The target, a polymerase nucleotidyl transferase domain-containing protein from Desulfurobacteriaceae (possibly one domain of it), has the sequence: MGTTGKQSYKTAKSLSEIVNLLLKHKEKLRKEYGVKHLKIFGSYARNEQKEDSDLDILVSLSGKIDLLGFVDLKFYLEEITGLPVDLVSDKGMSPFLKPYIEKHIVEVF

The starting binder is an antibody Fv: VH: EVQLQQSGPELVKPGASVKMSCKASGYTFTSLSMHWVKQKPGQGLEWIGYILPATGYTKYNEKFKGKATLTSDKSSSTAYMELSSLTSEDSAVYYCARGPLFDYWGQGTLVTVSA VL: DIVMTQSPATLSVTPGDRVSLSCRASQSVGELVHWYRQKSHESPRLLIKYASELQSGIPSRFSGSGSGSDFTLSINSVEPEDVGVYYCQNTQRYPETFGSGTKLEIK

The predicted pose of the binder on its target:
């Protein structure tokens, strides 16, 4: 990243920017990766993200997506957002922790 | 307990505008989308569009672009819909519903457009 | 726009009957179909999500099935409180669309 390119390092992407990027790819996420709906949590949902922050994503998946499909989804989300993604599924999340996460969660679709 | 409380009925003249509200409580307003649905008397349900309060993003059914404008106010946890250039075809009950799966609905706002 | 065609338009039943309500999409919608019941003078109430998932608080006599373009809501033993209009909804593609409804009434 050169001097003229350091703008990509100076500020974290906004929640609005990330939501717009994800919505742009909604149909592919649904059709090819079985994403029924997708939510952001963590620092991005609270507007507390820093330039190094991971993007925390919670997904609800249709059908019988396997571990390889889940990893492929993670990499695709990283490709379209340009951010490291921590991907969690509804099925993999403890029901006791869900209310705490949902307090700071933002629906994308 | 989740509640969506809508503003009261409106009796308006053709050509006017009306702005109705949907006040949310019992959940984090910015976490979920707010959708709007039209129902003419004795008829089915027609999706108008939604707003994401966290970002202000809106999506409209093309049929309602130019007719409906969706906004929200995070500080009051209230979503709004404004209907412009009213005609008798706009007479209906209008619901707000919490997205994405409409698990909670407001009680509806009746709009009557009468010359 | 995806057209959601519901049949029958009206269904008259006796309490205790098993009934099935049909919803057909004009294009595949995967499993992104949801069902609502609207009682007279009330807001709709979500019954089934994602074609087959029972919403919390809804009696187990309700069930849903189907994927792609053909969907069914079943009530395995109709009760008088089940009177109302049942709507299916597409959320796969914009605009989201509802079927025209099936009115369930007691003979």

Heavy- and light-chain residues carry the prefixes H: and L:, target residues carry none, and numbering runs sequentially along each chain. The site combines a helical surface (L15, S16, V19, N20, L23, K26, E27 and R30) with strand residues (K36, H37 and V106 to F109) and neighboring loops. Initially, CDR-H1 hydrogen-bonds to I105 and E107, CDR-H2 lies against V106 and the helical surface, and the light chain faces the basic K26, R30 and K36. Every structure here is computed, and every statement about binding derives from a prediction rather than a measurement.

The first candidate, H:L52→H, replaces a CDR-H2 leucine that only grazes V19, L23, E107 and V108. It is predicted to bind far more weakly than the starting design, which remains the incumbent, or best so far. No reliable binding mode emerges; a polar imidazole may be poorly suited to these largely aliphatic surroundings.

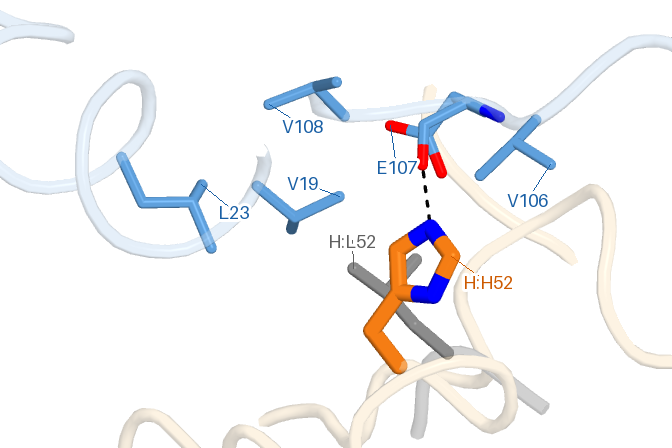
H:L52→H is shown near V19, L23, V106, E107 and V108, with the old side chain gray, the new one orange and target residues blue. The close-ups each come from a single predicted structure, whose polar contacts are dashed; the text follows the consensus of the predictions, so the two can differ.

In CDR-L3, L:Y94→Q replaces a tyrosine that lies against K26 and hydrogen-bonds to it. The substitution is predicted to stabilize the complex and is carried forward in the new incumbent. Glutamine makes only marginal contact with K26, so the contacts do not explain the gain.

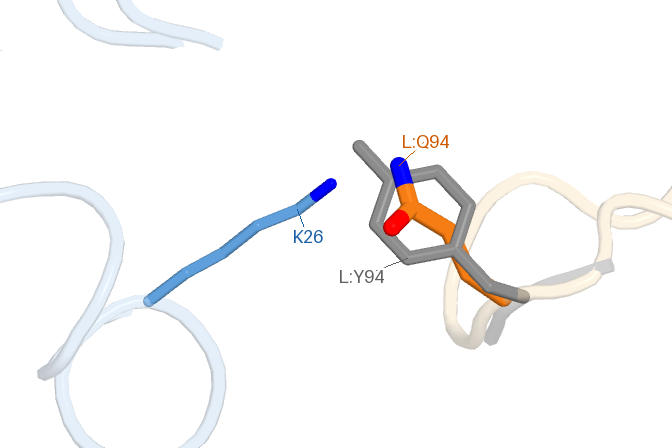
L:Y94→Q is shown beside K26.

H:L32→R + H:Y57→D puts charges in place of a CDR-H1 leucine that brushes E107 and a CDR-H2 tyrosine that rests on L23. Predicted binding is much weaker than the incumbent's, and the antibody cannot be placed with confidence. Loss of nonpolar cover over L23 may contribute, but this pair does not separate the two effects.

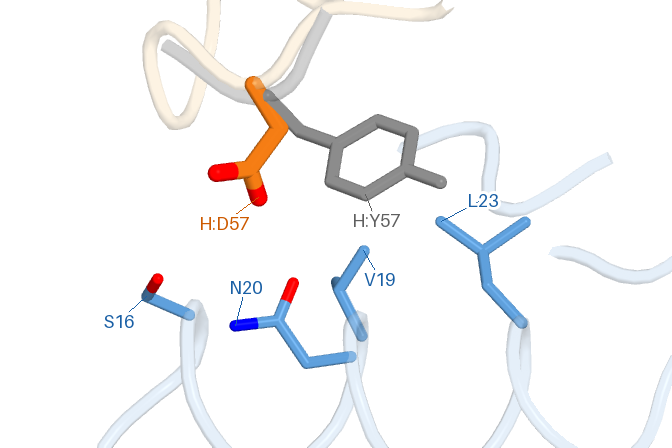
H:Y57→D is superposed on the earlier pose, near S16, V19, N20 and L23.

H:S33→Q lengthens a CDR-H1 serine that hydrogen-bonds to E107 through both backbone and side chain. The change is predicted to destabilize the complex severely. Glutamine reaches the backbone of V108 but gives up the bonds to E107. Although H:L32 and H:L52 gain packing, L:E31 loses contact with K36. In this background, anchorage on E107 seems worth more than what replaces it.

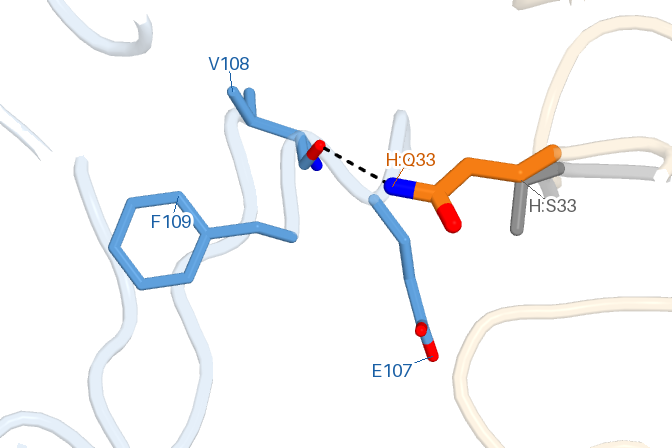
H:S33→Q is shown with E107, V108 and F109.

H:L32→F + H:A54→N + H:Y57→R changes the leucine near E107, a CDR-H2 alanine against V106 and the tyrosine on L23. This candidate is predicted to bind far more weakly. The antibody adopts a different pose, in which arginine lies on L68 and pairs with D72, while phenylalanine and asparagine skim E79 and F75, respectively. A more polar CDR-H2 may no longer match the original hydrophobic patch.

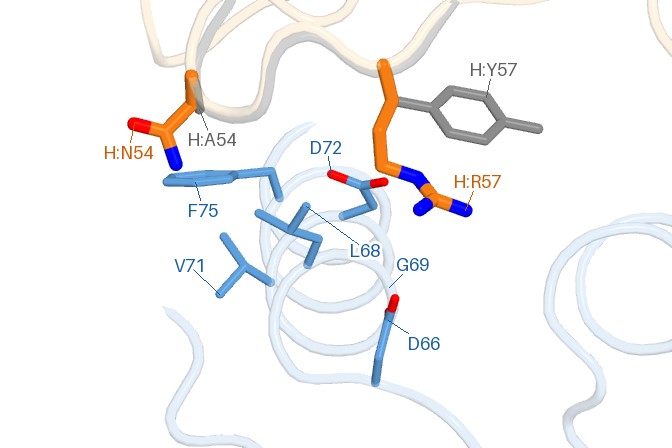
H:Y57→R + H:A54→N is shown near D66, L68, G69, V71, D72 and F75, with the old binder superposed on the new pose.

H:S33→H + H:Y57→L + L:L32→E alters the serine bonded to E107, the tyrosine on L23 and a CDR-L1 leucine lying against R30 and K36. It is predicted to bind more weakly. Histidine preserves bonding to E107 and adds bonds to the backbone of E107 and V108, leucine still covers L23, and glutamate trades packing for a salt bridge with R30. Meanwhile, L:E31 leaves K36 and L:R93 loses its salt bridge with E27. The light-chain losses may outweigh the gains.

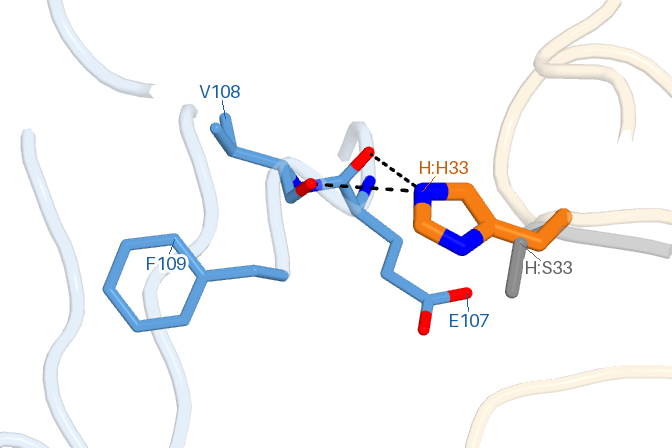
H:S33→H appears alongside E107, V108 and F109.

In H:S33→Q + L:Q55→E, the serine on E107 changes together with a CDR-L2 glutamine that has no persistent target contact. The pair is predicted to destabilize the complex greatly. The contacts shift as they do with H:S33→Q alone, and the new glutamate, which does not engage the target either, offers no apparent compensation.

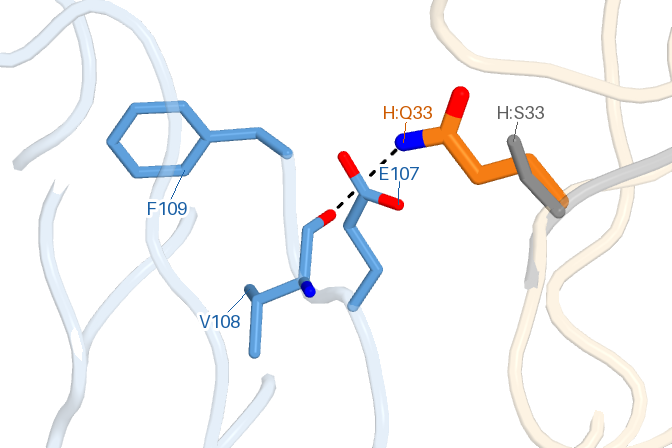
H:S33→Q is drawn with E107, V108 and F109.

H:Y57→D alone exchanges the ring on L23 for a short carboxylate. The candidate is predicted to bind much more weakly, and its placement is uncertain. This incumbent seems to depend on the tyrosine's packing, which aspartate is unlikely to reproduce.

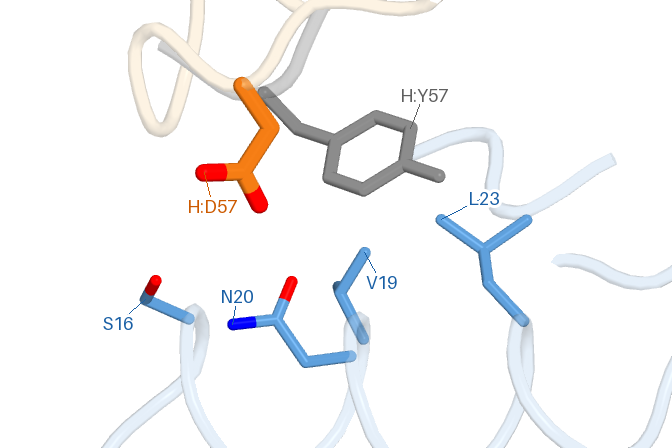
H:Y57→D is overlaid on the earlier pose beside S16, V19, N20 and L23.

H:T28→W + H:S33→K + L:T91→W enlarges a CDR-H1 threonine without a lasting contact, the serine on E107 and a CDR-L3 threonine whose backbone bonds to R30. Together they are predicted to destabilize the complex. H:W28 reaches K103, and L:W91 retains the backbone bond. Lysine keeps its backbone bond to E107, lies against that residue and bonds to the V108 backbone. Loss of the serine hydroxyl, or of packing by H:T55 on V19 and L:E31 on K36, could be responsible.

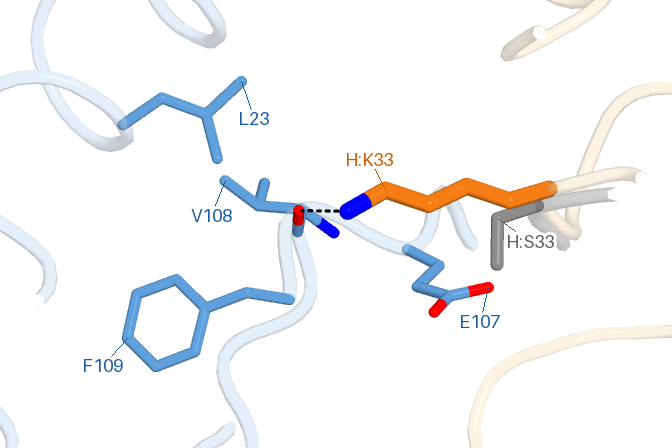
H:S33→K is shown among L23, E107, V108 and F109.

H:L32→R + H:S33→Q replaces adjacent residues, one grazing E107 and the other hydrogen-bonded to it. The result is predicted to bind more weakly. Arginine packs against E107 and forms a salt bridge with it, and glutamine bonds to the V108 backbone, but H:S31 loses its bond to I105. The penalty is smaller than for H:S33→Q alone, suggesting that arginine partly restores the hold on E107.

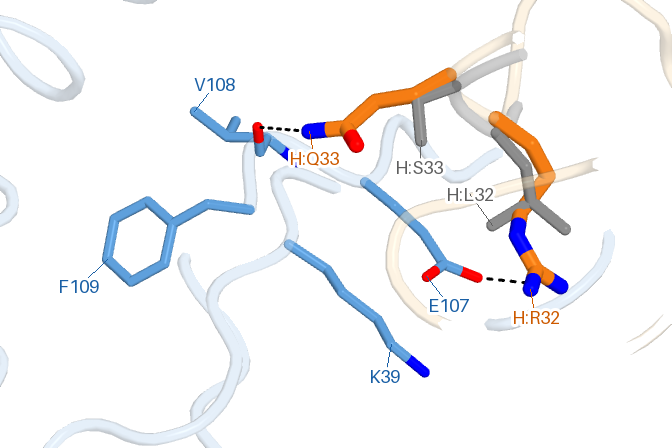
H:L32→R + H:S33→Q is shown with K39, E107, V108 and F109.

H:S33→G + H:L52→G removes the hydroxyl bonded to E107 and the leucine side chain bordering V19, L23, E107 and V108. A large destabilization is predicted, with no dependable pose. The glycines may leave a cavity and loosen both loops.

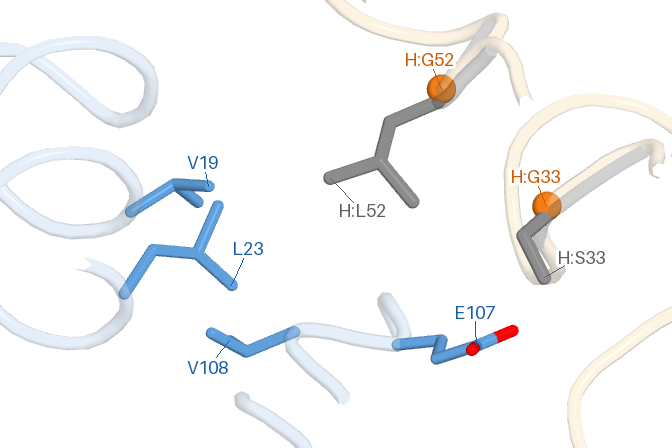
H:S33→G + H:L52→G is superposed on the earlier pose with V19, L23, E107 and V108.

H:T28→I + H:L52→I + H:A54→M changes the unengaged threonine, that same lightly contacting leucine and the alanine on V106. The candidate is predicted to bind far more weakly. Without a credible pose the cause is unresolved, though β-branching at H:52 or added bulk at H:54 might disturb the fit in this background.

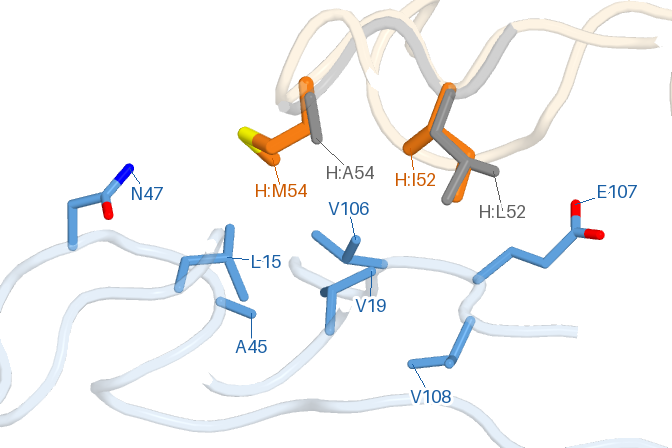
H:L52→I + H:A54→M is overlaid on the earlier pose among L15, V19, A45, N47, V106, E107 and V108.

H:S31→G trims a CDR-H1 serine that lies against I105, bonds to its backbone and shares a main-chain hydrogen bond with E107. Predicted binding is essentially unchanged, and the incumbent stays. Only the main-chain bond survives, suggesting that the I105 contacts contribute little.

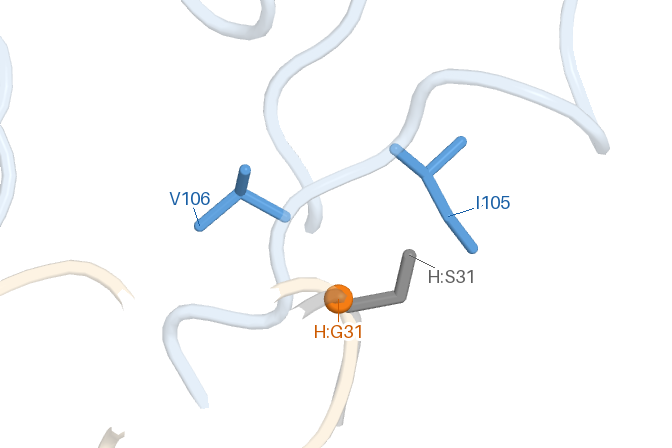
H:S31→G is shown beside I105 and V106.

H:S33→Q + H:P100→A + L:Q92→I alters the serine bonded to E107, a CDR-H3 proline resting on E107 and a CDR-L3 glutamine whose backbone bonds to R30. This candidate is predicted to bind more tightly and becomes the incumbent. H:Q33 now lies against E107 and keeps its backbone bond there while reaching the V108 backbone. H:A100 also bonds to E107 through its backbone, L:I92 contacts K31, and H:L32 and H:L52 gain packing. Alanine supplies an amide hydrogen that proline lacks, which may secure E107 and accommodate the glutamine, although its contribution is not isolated.

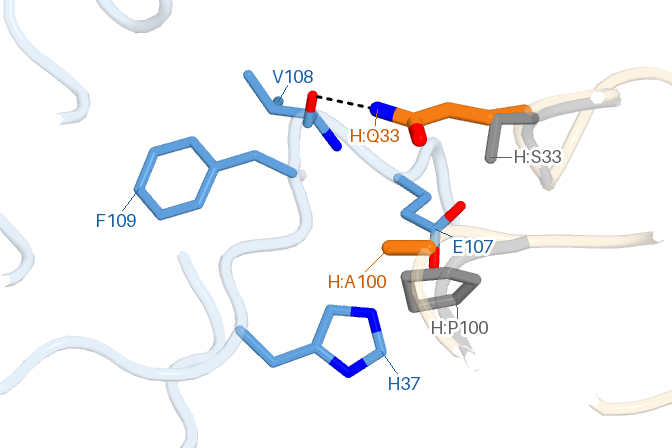
H:S33→Q + H:P100→A is shown with H37, E107, V108 and F109.

H:L52→H + H:T55→V + L:Y50→Q replaces the leucine now against V19 and V106, a CDR-H2 threonine on L15 and S16, and a CDR-L2 tyrosine that lies along K36 and bonds to H37. The combination is predicted to destabilize the complex strongly. Histidine bonds to the E107 backbone, valine contacts S16 and V19, and glutamine keeps only the H37 bond. Lost packing at H:52 and L:50 is a plausible cause, as is the broken salt bridge between L:E96 and K26.

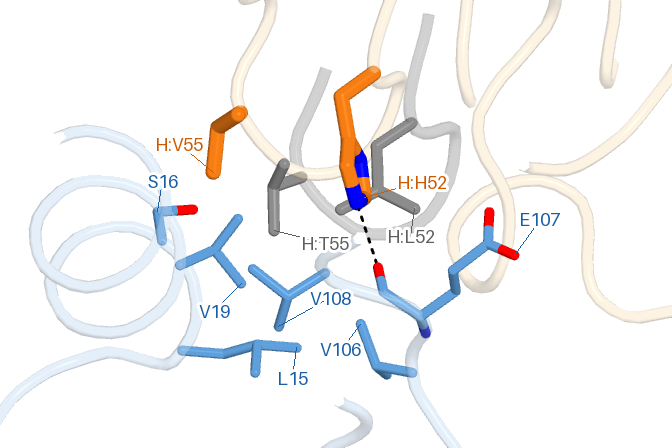
H:L52→H + H:T55→V appears with L15, S16, V19, V106, E107 and V108.

H:S31→G recurs on the present incumbent, where serine makes the same contacts with I105 and E107. The predicted effect is neutral, and serine is retained. Glycine again preserves the main-chain bond, which needs no side chain.

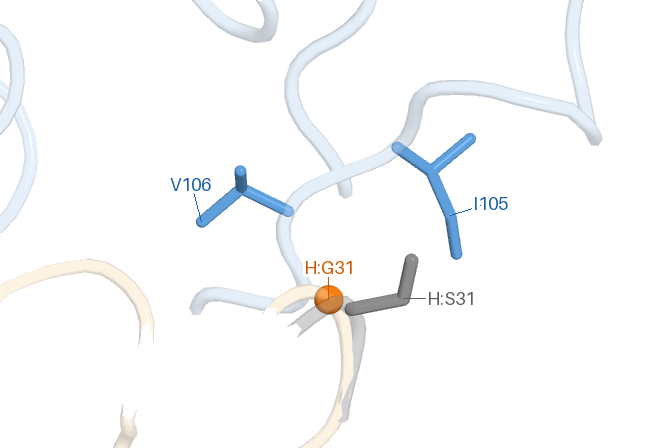
H:S31→G is drawn next to I105 and V106.

H:Y57→D + L:L32→W replaces the tyrosine, now against N20 and L23, and the leucine on R30 and K36. The pair is predicted to stabilize the complex, and both substitutions pass into the incumbent. Aspartate hydrogen-bonds to S16 and N20, while tryptophan spans R30, G34 and K36. In addition, H:K59 bonds to N20, H:A100 meets F109 and L:Y50 bonds to the K36 backbone. The broad indole, the previously adopted substitutions or both may steady the interface enough for aspartate, damaging earlier, to find polar partners.

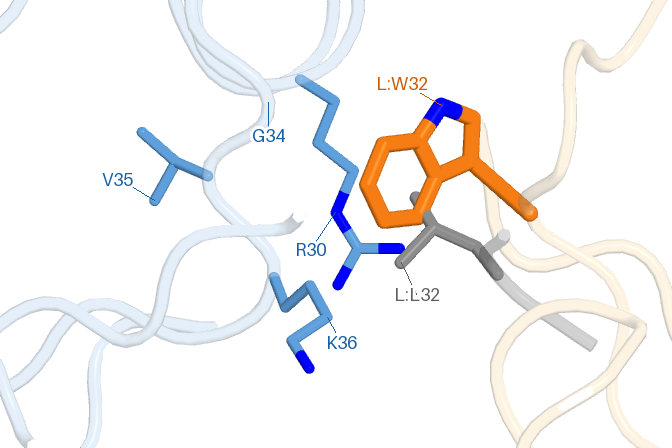
L:L32→W is shown with R30, G34, V35 and K36.

H:A54→F places an aromatic ring on the alanine that touches V106. The candidate is predicted to bind about as tightly as the incumbent and is not adopted. Phenylalanine extends the packing to L15 and A45, but H:D57 loses its bond to N20, and these changes may cancel.

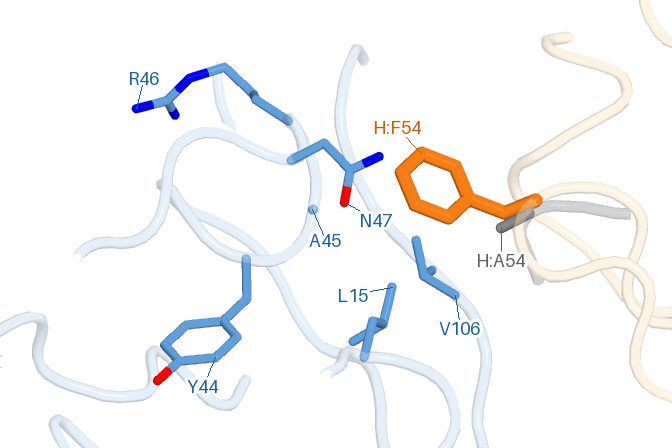
H:A54→F is shown among L15, Y44, A45, R46, N47 and V106.

The best design overall carries H:S33→Q + H:Y57→D + H:P100→A + L:L32→W + L:Q92→I + L:Y94→Q. Its interface is modelled with confidence, and it is predicted to bind far more tightly than the start. Its sequences are: VH: EVQLQQSGPELVKPGASVKMSCKASGYTFTSLQMHWVKQKPGQGLEWIGYILPATGDTKYNEKFKGKATLTSDKSSSTAYMELSSLTSEDSAVYYCARGALFDYWGQGTLVTVSA VL: DIVMTQSPATLSVTPGDRVSLSCRASQSVGEWVHWYRQKSHESPRLLIKYASELQSGIPSRFSGSGSGSDFTLSINSVEPEDVGVYYCQNTIRQPETFGSGTKLEIK

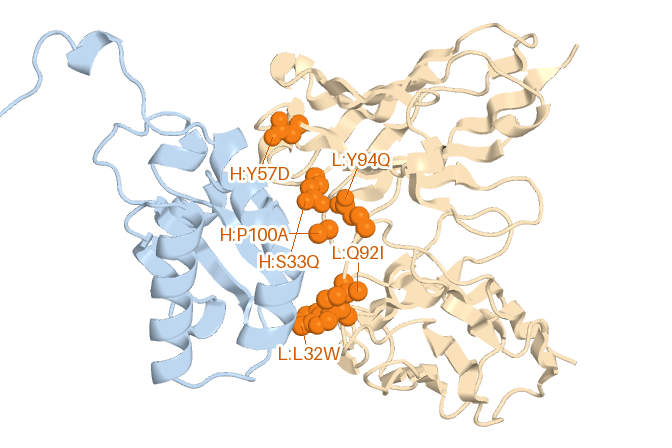
The whole final complex shows the target in pale blue and the binder in pale orange, with side chains that differ from the start as orange spheres.

The predictions favor a binder that holds E107 through the backbones of H:31, H:33 and H:100. The side chain at H:31 matters little, whereas glutamine at H:33 is favored only in the company of H:A100 and L:I92. Beside this polar anchor, leucine suits H:52, against V19 and V106, and H:54 accepts either alanine or phenylalanine. At H:57, tyrosine can cover L23 or, in the final background, aspartate can bond to S16 and N20.

On the light chain, the favored arrangement lays the aromatic L:W32 and L:Y50 over the region from R30 to H37, pairs the acidic L:E53 and L:E96 with K36 and K26, and has glutamine at L:94, with L:I92 finally resting on E27 and R30. The predictions argue against histidine at H:52, and every combination replacing that leucine also fares badly. They likewise disfavor candidates that trade nonpolar packing around K36 for polar contacts, or that introduce H:Q33 or H:D57 without their accompanying substitutions.